# Mutating a minibinder against a Klebsiella oxidoreductase

A lone tryptophan sits on a helix of the target, an SDR family NAD(P)-dependent oxidoreductase from Klebsiella pneumoniae. It belongs to a site that also spans strands and loops, faced here by a 92-residue minibinder.

Target sequence: MARVVVITGGGTGIGAACPRLMRAAGDRVFITGRREAPLQAVADETGATALVGDAADGEVWRQRLLPAILDQTGGIDVLICSAGGQSAKADRRE

Starting binder: MSEAEKLAREILRIVEEYEEEGEPVGVETPAGVLVIVIPSYRLSSEEQAERLLRALEEALGIELTEEEKRRLRAHWRRRAAARAAERLRRRR

Modelled complex:
């Protein structure tokens, strides 16, 4: 059962390098981004699934991104947030 | 190696490390990239699952429905079972 990785800000920089490495590790990878062309180029190169949309927008998650991911895989195992200027401060207590 | 590739390899290392430790964590790299890792094979309590669900809600900027929460928990339980079976097969 493949690990499900979601990468926001895909298509350039880290958002292209991460999908490459994660797909090589055997992960099921979704990438999101506002610009379709760079996103699709990474998807074509790596086998990641491109989901065009603004990942900083909760309505986009509600209406498009989360339903697509859950319907195709049932879950999320790793979330890499490189697109937003706001960090969601996940619990850092160990 | 480019700076982007260096950071991507660091992120992969973080993911692999936290999966091995078995704690659900959010880690922010020095470059400001937030990485949330769900070590599904070690989720043993509803409290840990709730913490992860809350972290996902914050990262995505939404409230998860009860159905979405149920699907996510089921997914993590299935992954945990699959990884446990794989580890058992690799032992003598």
């Amino acid at each position: 059962m493949a690990r499900v990785v979601v990468i926001t800000g895909g298509g350039t920089g880290i958002g292209a390098a991460c999908p490459r490495l994660m797909r090589a590790a055997g992960d099921r990878v979704f990438i999101t981004g506002r610009r379709e062309a760079p996103l699709q180029a990474v998807a074509d190169e790596t086998g990641a699934t491109a989901l065009v949309g603004d990942a900083a927008d909760g309505e986009v998650w509600r209406q498009r991104l989360l339903p697509a991911i859950l319907d195709q895989t049932g879950g999320i195992d790793v979330l890499i947030c490189s697109a937003g200027g706001q960090s969601a401060k996940a619990d850092r207590r160990e | 190696m480019s700076e982007a590739e260096k950071l991507a390899r660091e992120i992969l290392r973080i993911v692999e490390e936290y999966e091995e430790e078995g704690e659900p964590v959010g880690v922010e790299t020095p470059a400001g990239v937030l990485v949330i890792v769900i070590p599904s094979y070690r989720l043993s309590s509803e409290e840990q699952a709730e913490r992860l669900l809350r972290a996902l809600e914050e990262a995505l900027g939404i409230e998860l429905t009860e159905e979405e929460k149920r699907r996510l928990r089921a997914h993590w339980r299935r992954r945990a079972a699959a990884r446990a079976a794989e580890r058992l097969r690799r032992r003598r």

All structures and binding effects here are predictions from computer-modelled interfaces, not measurements. Each mutant is compared with the baseline, the best design so far. Mutations are always in the binder.

## 1. Positions 12 and 18

What do L to F at position 12 and Y to H at position 18, both in helix 1, do?

Result: The mutant comes out ahead in the prediction and becomes the baseline. L12 rests on target M22, while F12 also reaches L21 and A25. Position 18 makes no lasting contact, so broader hydrophobic coverage by the ring is the likelier cause.

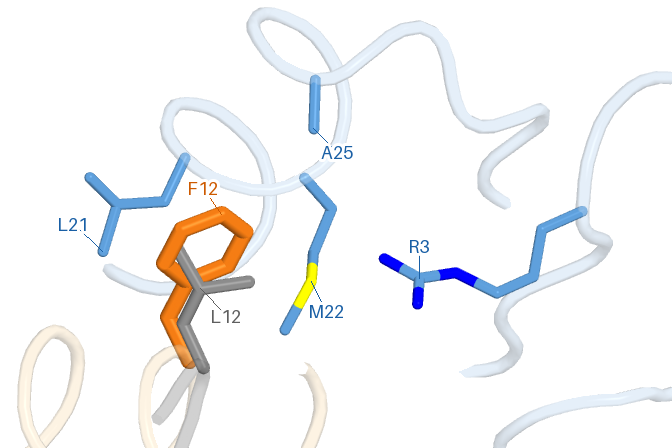
L to F at position 12 near target L21, M22 and A25, with the old side chain gray, the new orange and target residues blue. Dashes in these pictures mark polar contacts in a single prediction; the discussion ignores those that don't recur across predictions.

## 2. Positions 23 and 28

What follows from E to D at position 23, in a loop, and E to L at position 28, in strand 1?

Result: Predicted binding holds level, and the baseline stays. Neither position engages the target consistently, before or after.

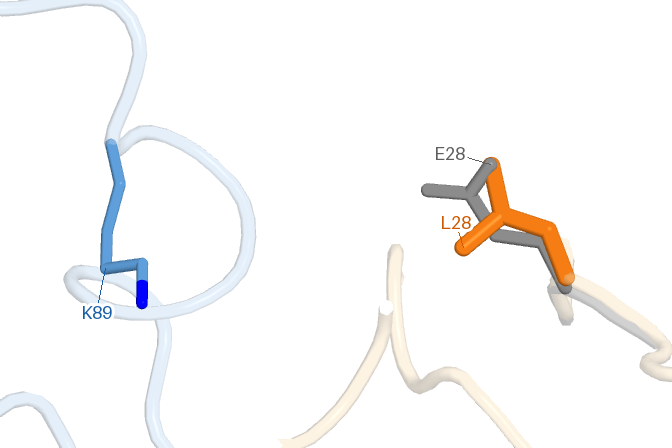
E to L at position 28, with target K89.

## 3. Positions 31 and 55

How do A to W at position 31, in a loop, and A to Q at position 55, in helix 2, fare?

Result: The prediction is a tie. A31 grazes target I14, and the much bulkier W31 merely grazes A83. Position 55 stays unengaged.

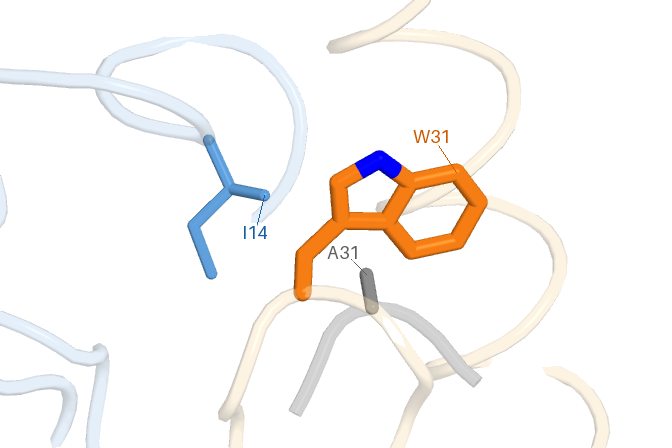
A to W at position 31, with target I14.

## 4. Positions 51 and 79

What about R to Y at position 51, in helix 2, and R to L at position 79, in helix 3?

Result: Expected binding is about the same. Y51 gains contact with target D91. L79 touches target M1 and D77 but lacks the arginine's salt bridge to D77, so gain and loss may cancel.

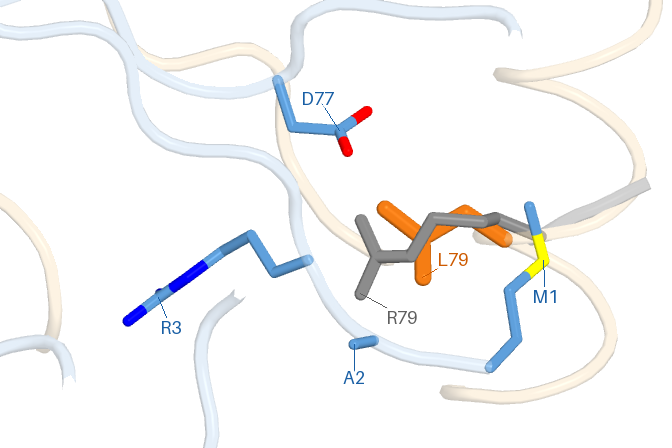
R to L at position 79, with target M1, R3 and D77.

## 5. Positions 55 and 58

How does helix 2 take A to D at position 55 and E to W at position 58?

Result: The mutant draws level in the prediction. D55 finds no partner. W58 lies against target K89 and A90, where E58 only brushed K89, yet this loop contact brings no evident benefit.

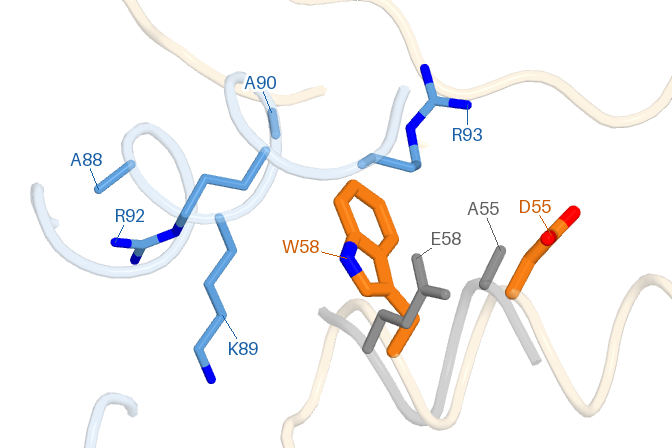
E to W at position 58 and A to D at position 55, with target K89 and A90.

## 6. Positions 15 and 51

What happens with V to P at position 15, in helix 1, and R to E at position 51?

Result: A weaker binder is expected. P15 keeps the valine's contact with target V78 and position 51 stays free, so contacts do not explain it. Proline lacks a backbone NH and may disrupt the helix.

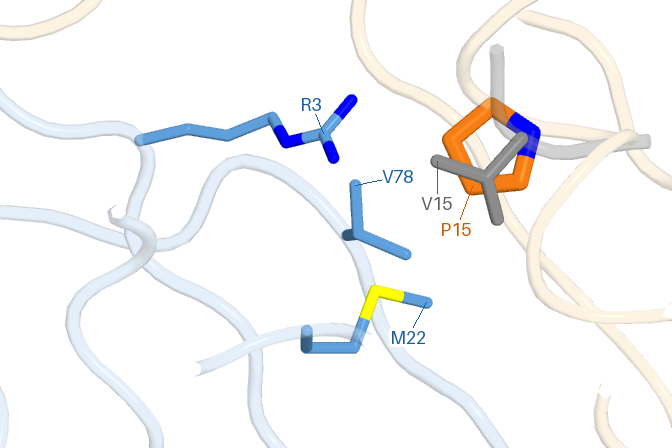
V to P at position 15, with target R3, M22 and V78.

## 7. Positions 18 and 38

What comes of H to Y at position 18 and I to F at position 38, just past strand 2?

Result: This mutant is expected to be a stronger binder and becomes the baseline. F38 keeps the isoleucine's backbone hydrogen bond and contact with target D77, and the restored Y18 brushes target R93. Binder G26 gains backbone bonds to target D91 and R93, and binder V15 reaches target R3. Neither mutation can be credited alone.

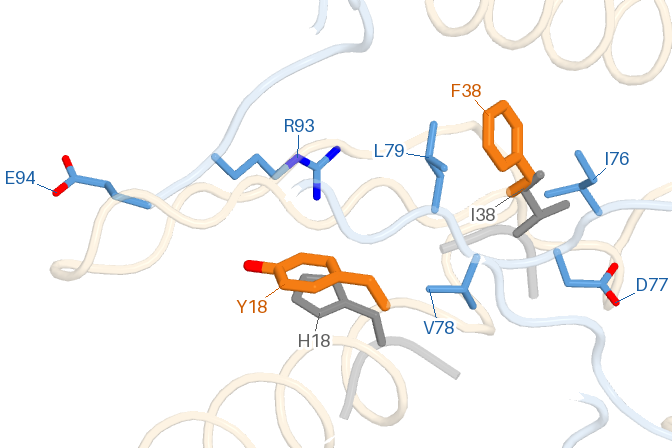
I to F at position 38 and H to Y at position 18, with target D77 and R93.

## 8. Positions 62 and 64

How does the loop after helix 2 respond to I to K at position 62 and L to W at position 64?

Result: The mutant falls far behind in the prediction. K62 leaves target G58 for R62 and L66, while W64 presses on target W61 and L66, where the leucine made only glancing contacts. Positive charge beside an arginine, crowding by the ring, or both may be responsible.

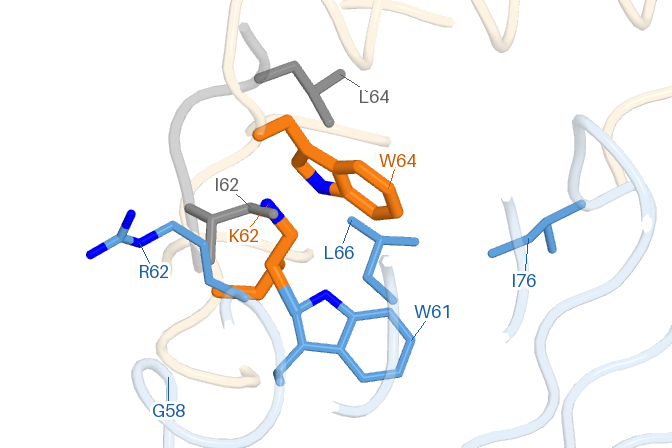
I to K at position 62 and L to W at position 64, with target W61, R62 and L66.

## 9. Positions 9 and 21

What do R to Y at position 9, in helix 1, and E to G at position 21, in the following loop, do?

Result: The prediction puts this mutant ahead, making it the baseline. Y9 lies on target L21 as the arginine did, and an uncharged ring plausibly suits leucine better. G21 gives up a salt bridge to target R93 but may ease the turn. Strand 2 also gains contacts with target I14 and C81.

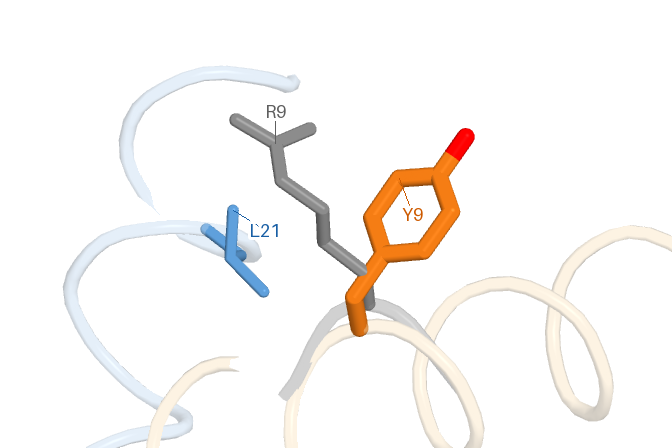
R to Y at position 9, with target L21.

## 10. Positions 16 and 63

What about E to D at position 16, in helix 1, and E to P at position 63, in a loop?

Result: Little changes in the prediction. The shorter D16 loses a salt bridge to target R3, apparently a dispensable one. P63 preserves the hydrogen bond to target R62, which uses the binder's backbone.

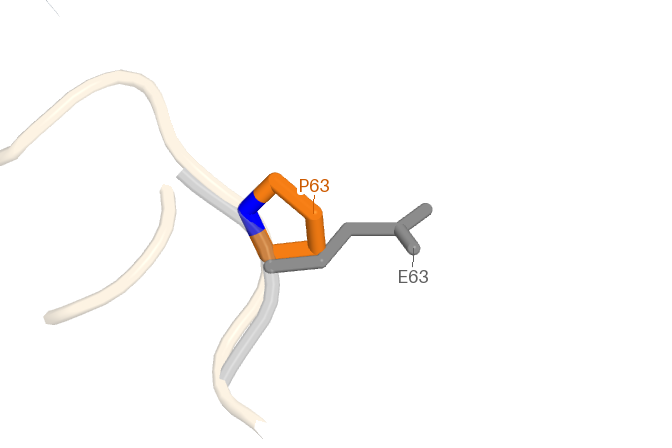
E to P at position 63, with no target residue near enough to draw.

## 11. Positions 4 and 19

How does helix 1 take A to G at position 4 and E to D at position 19?

Result: The mutant comes out behind in the prediction. G4 still skims target G13, I14 and A17, and D19 still pairs with target R3. Binder V15 loses that arginine, however. Glycine and aspartate both favor helices less than the residues they replace, which may matter.

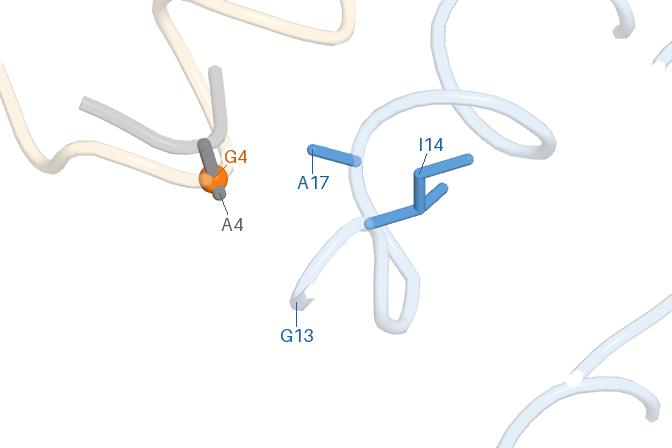
A to G at position 4, with target G13, I14 and A17.

## 12. Positions 33 and 75

What follows from V to L at position 33, in strand 2, and H to S at position 75, in helix 3?

Result: A far weaker binder is expected. L33 keeps target I14 but trades S82 for T12. The small S75 only skims target G74 and G75 and loses the histidine's hydrogen bond to D77. Binder W76 loses its bond to D77 too, suggesting that helix 3 loosens.

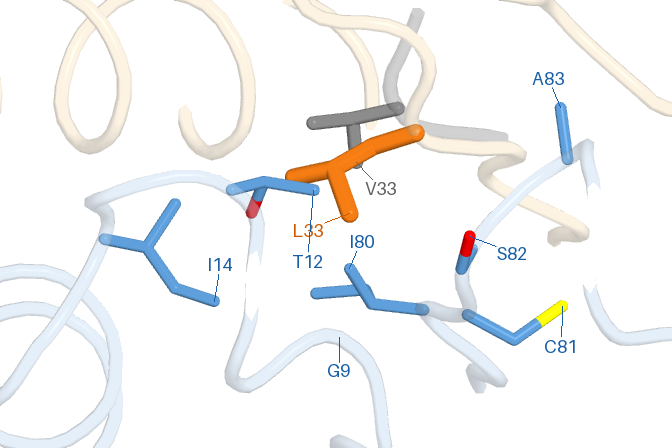
V to L at position 33, with target T12, I14 and S82.

## 13. Positions 62 and 79

How do I to V at position 62 and R to H at position 79 fare?

Result: The prediction places the mutant behind. V62 retains target G58 but loses W61. H79 still reaches target M1 and A2 but loses R3 and the salt bridge to D77. Leucine was tolerated here in mutant 4, on an earlier baseline, so the bridge may not be the whole explanation.

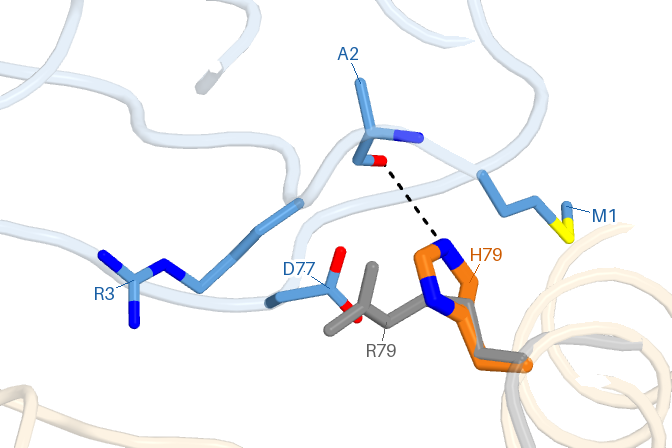
R to H at position 79, with target M1, A2, R3 and D77.

## 14. Positions 27 and 38

What happens with V to H at position 27, in strand 1, and F to M at position 38?

Result: The mutant comes out far behind in the prediction. Position 27 stays unengaged and M38 keeps the contacts with target D77, so local contacts offer no explanation. Binder L60 and L72 lose target L66 and L70 respectively, perhaps reflecting a disturbed fold.

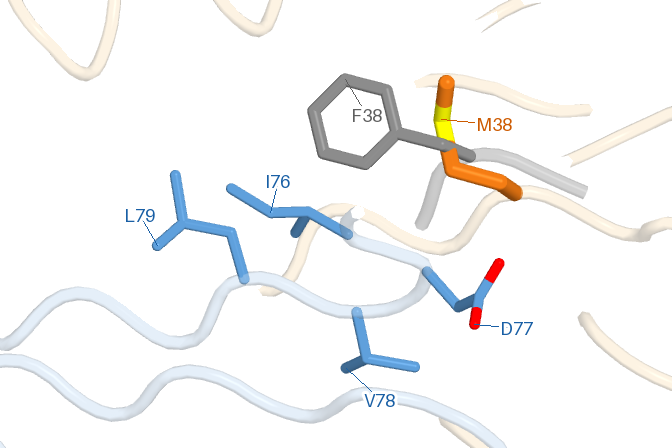
F to M at position 38, with target D77 and L79.

## 15. Positions 59 and 76

What comes of A to W at position 59, in helix 2, and W to M at position 76, in helix 3?

Result: Expect a much weaker binder, the prediction says. W59 engages target Q86 and K89, where alanine made only faint contacts nearby. M76 cannot replace the tryptophan's hydrogen bonds to target I76 and D77. That loss is a plausible cause, though bulk at 59 may contribute.

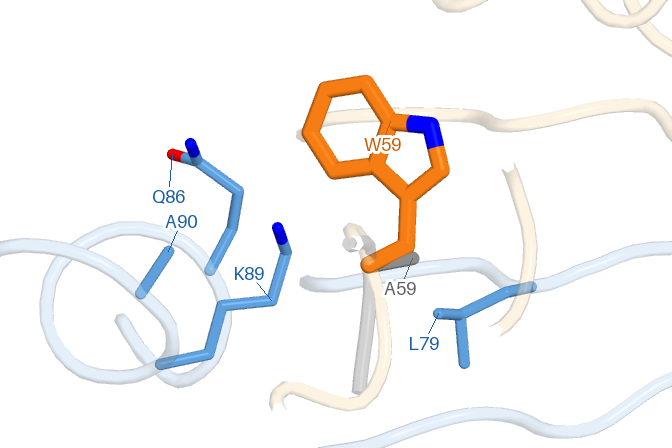
A to W at position 59, with target L79, Q86 and K89.

## 16. Positions 19 and 60

What about E to M at position 19 and L to R at position 60, in helix 2?

Result: This mutant is expected to be a weaker binder. M19 touches target D77 but forfeits the salt bridge to R3. R60 hydrogen-bonds to the backbone of target A55, yet exchanges L66 for L79 and brings charge beside hydrophobic W61. Either change could be costly.

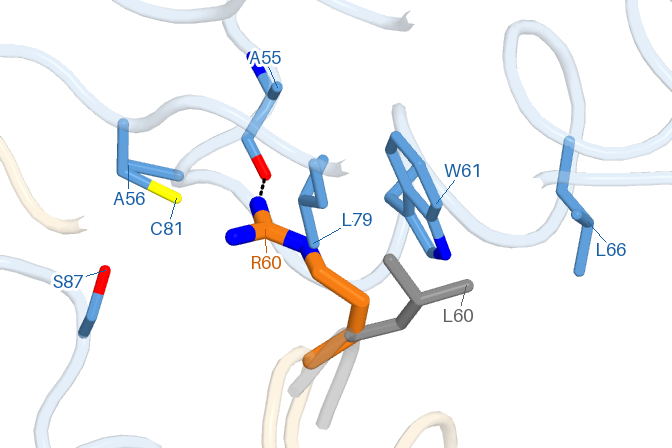
L to R at position 60, with target A55, W61, L66 and L79.

## 17. Positions 4 and 36

What do A to D at position 4 and I to V at position 36, in strand 2, do?

Result: The prediction shows no real difference. D4 sits closer than alanine to target G13 and I14. V36 loses side-chain contact with target L79 but keeps the backbone hydrogen bond, which may matter more.

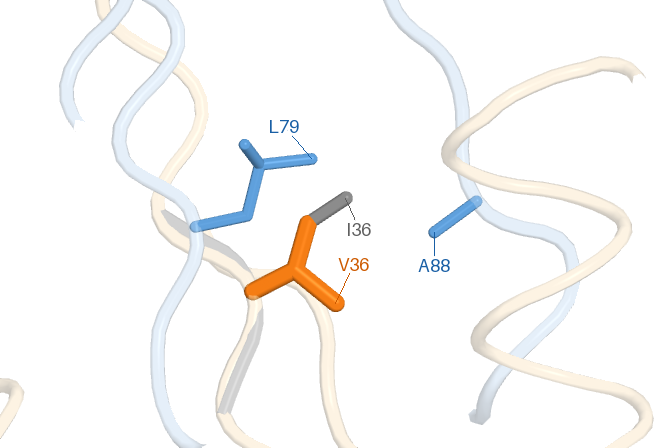
I to V at position 36, with target L79 and A88.

## 18. Positions 28 and 62

How do E to W at position 28 and I to V at position 62 fare?

Result: Mutant and baseline are evenly matched in the prediction. W28 forms backbone bonds to target D91 and R93, where glutamate only grazed R93. V62 trades target G58 for R62 but keeps W61, unlike in mutant 13. Valine may be tolerable here, or offset by W28.

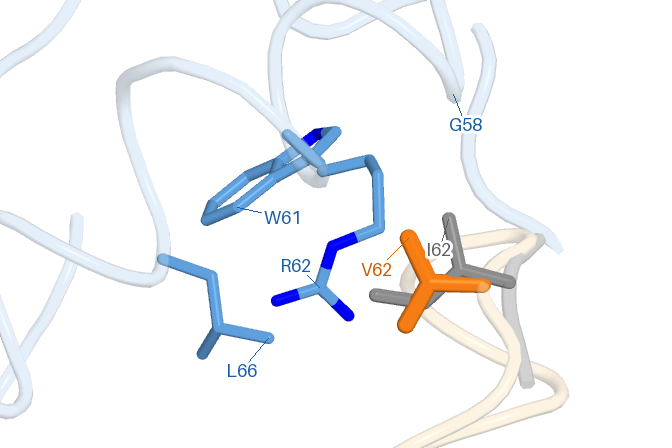
I to V at position 62, with target G58, W61 and R62.

## 19. Positions 11 and 26

What follows from I to A at position 11, in helix 1, and G to A at position 26, in strand 1?

Result: Expected binding is essentially unchanged. A11 keeps target I80 but loses C18, and A26 loses a faint contact with target D91. Both losses appear affordable.

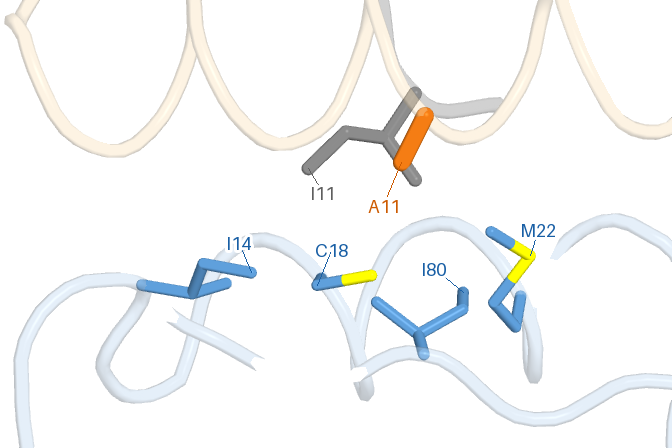
I to A at position 11, with target C18 and I80.

## What this target wants

The best design is mutant 9, which comes out far ahead of the start in the prediction, with a confidently modelled interface. It carries R to Y at position 9, L to F at position 12, E to G at position 21 and I to F at position 38.

Final binder: MSEAEKLAYEIFRIVEEYEEGGEPVGVETPAGVLVIVFPSYRLSSEEQAERLLRALEEALGIELTEEEKRRLRAHWRRRAAARAAERLRRRR

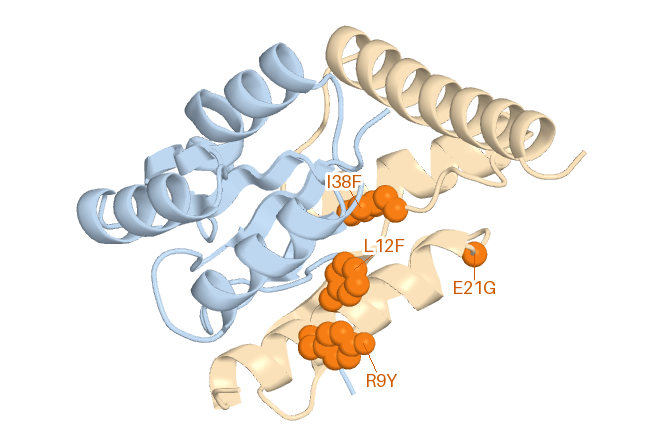
The final complex, with the target pale blue, the binder pale orange and side chains that differ from the start as orange spheres.

Because mutations came in pairs, preferences at single positions are inferences. The predictions favor aromatic rings at binder positions 9 and 12 over the target's L21, M22 and A25, with V15 against target V78 and E19 paired with target R3. Binder L34, I36 and F38 form backbone bonds along the target's C81, L79 and D77, and V33 rests on target I14.

Around target W61, the predictions favor aliphatic side chains at binder positions 60 and 62. Around target D77, they favor the hydrogen-bond donors H75, W76 and R79. They disfavor proline within helix 1, positive charge at 60 or 62, and removing the donors at 75 or 76. Added tryptophans at 28, 31 and 58 bring no predicted gain, and those at 59 and 64 accompany large predicted losses.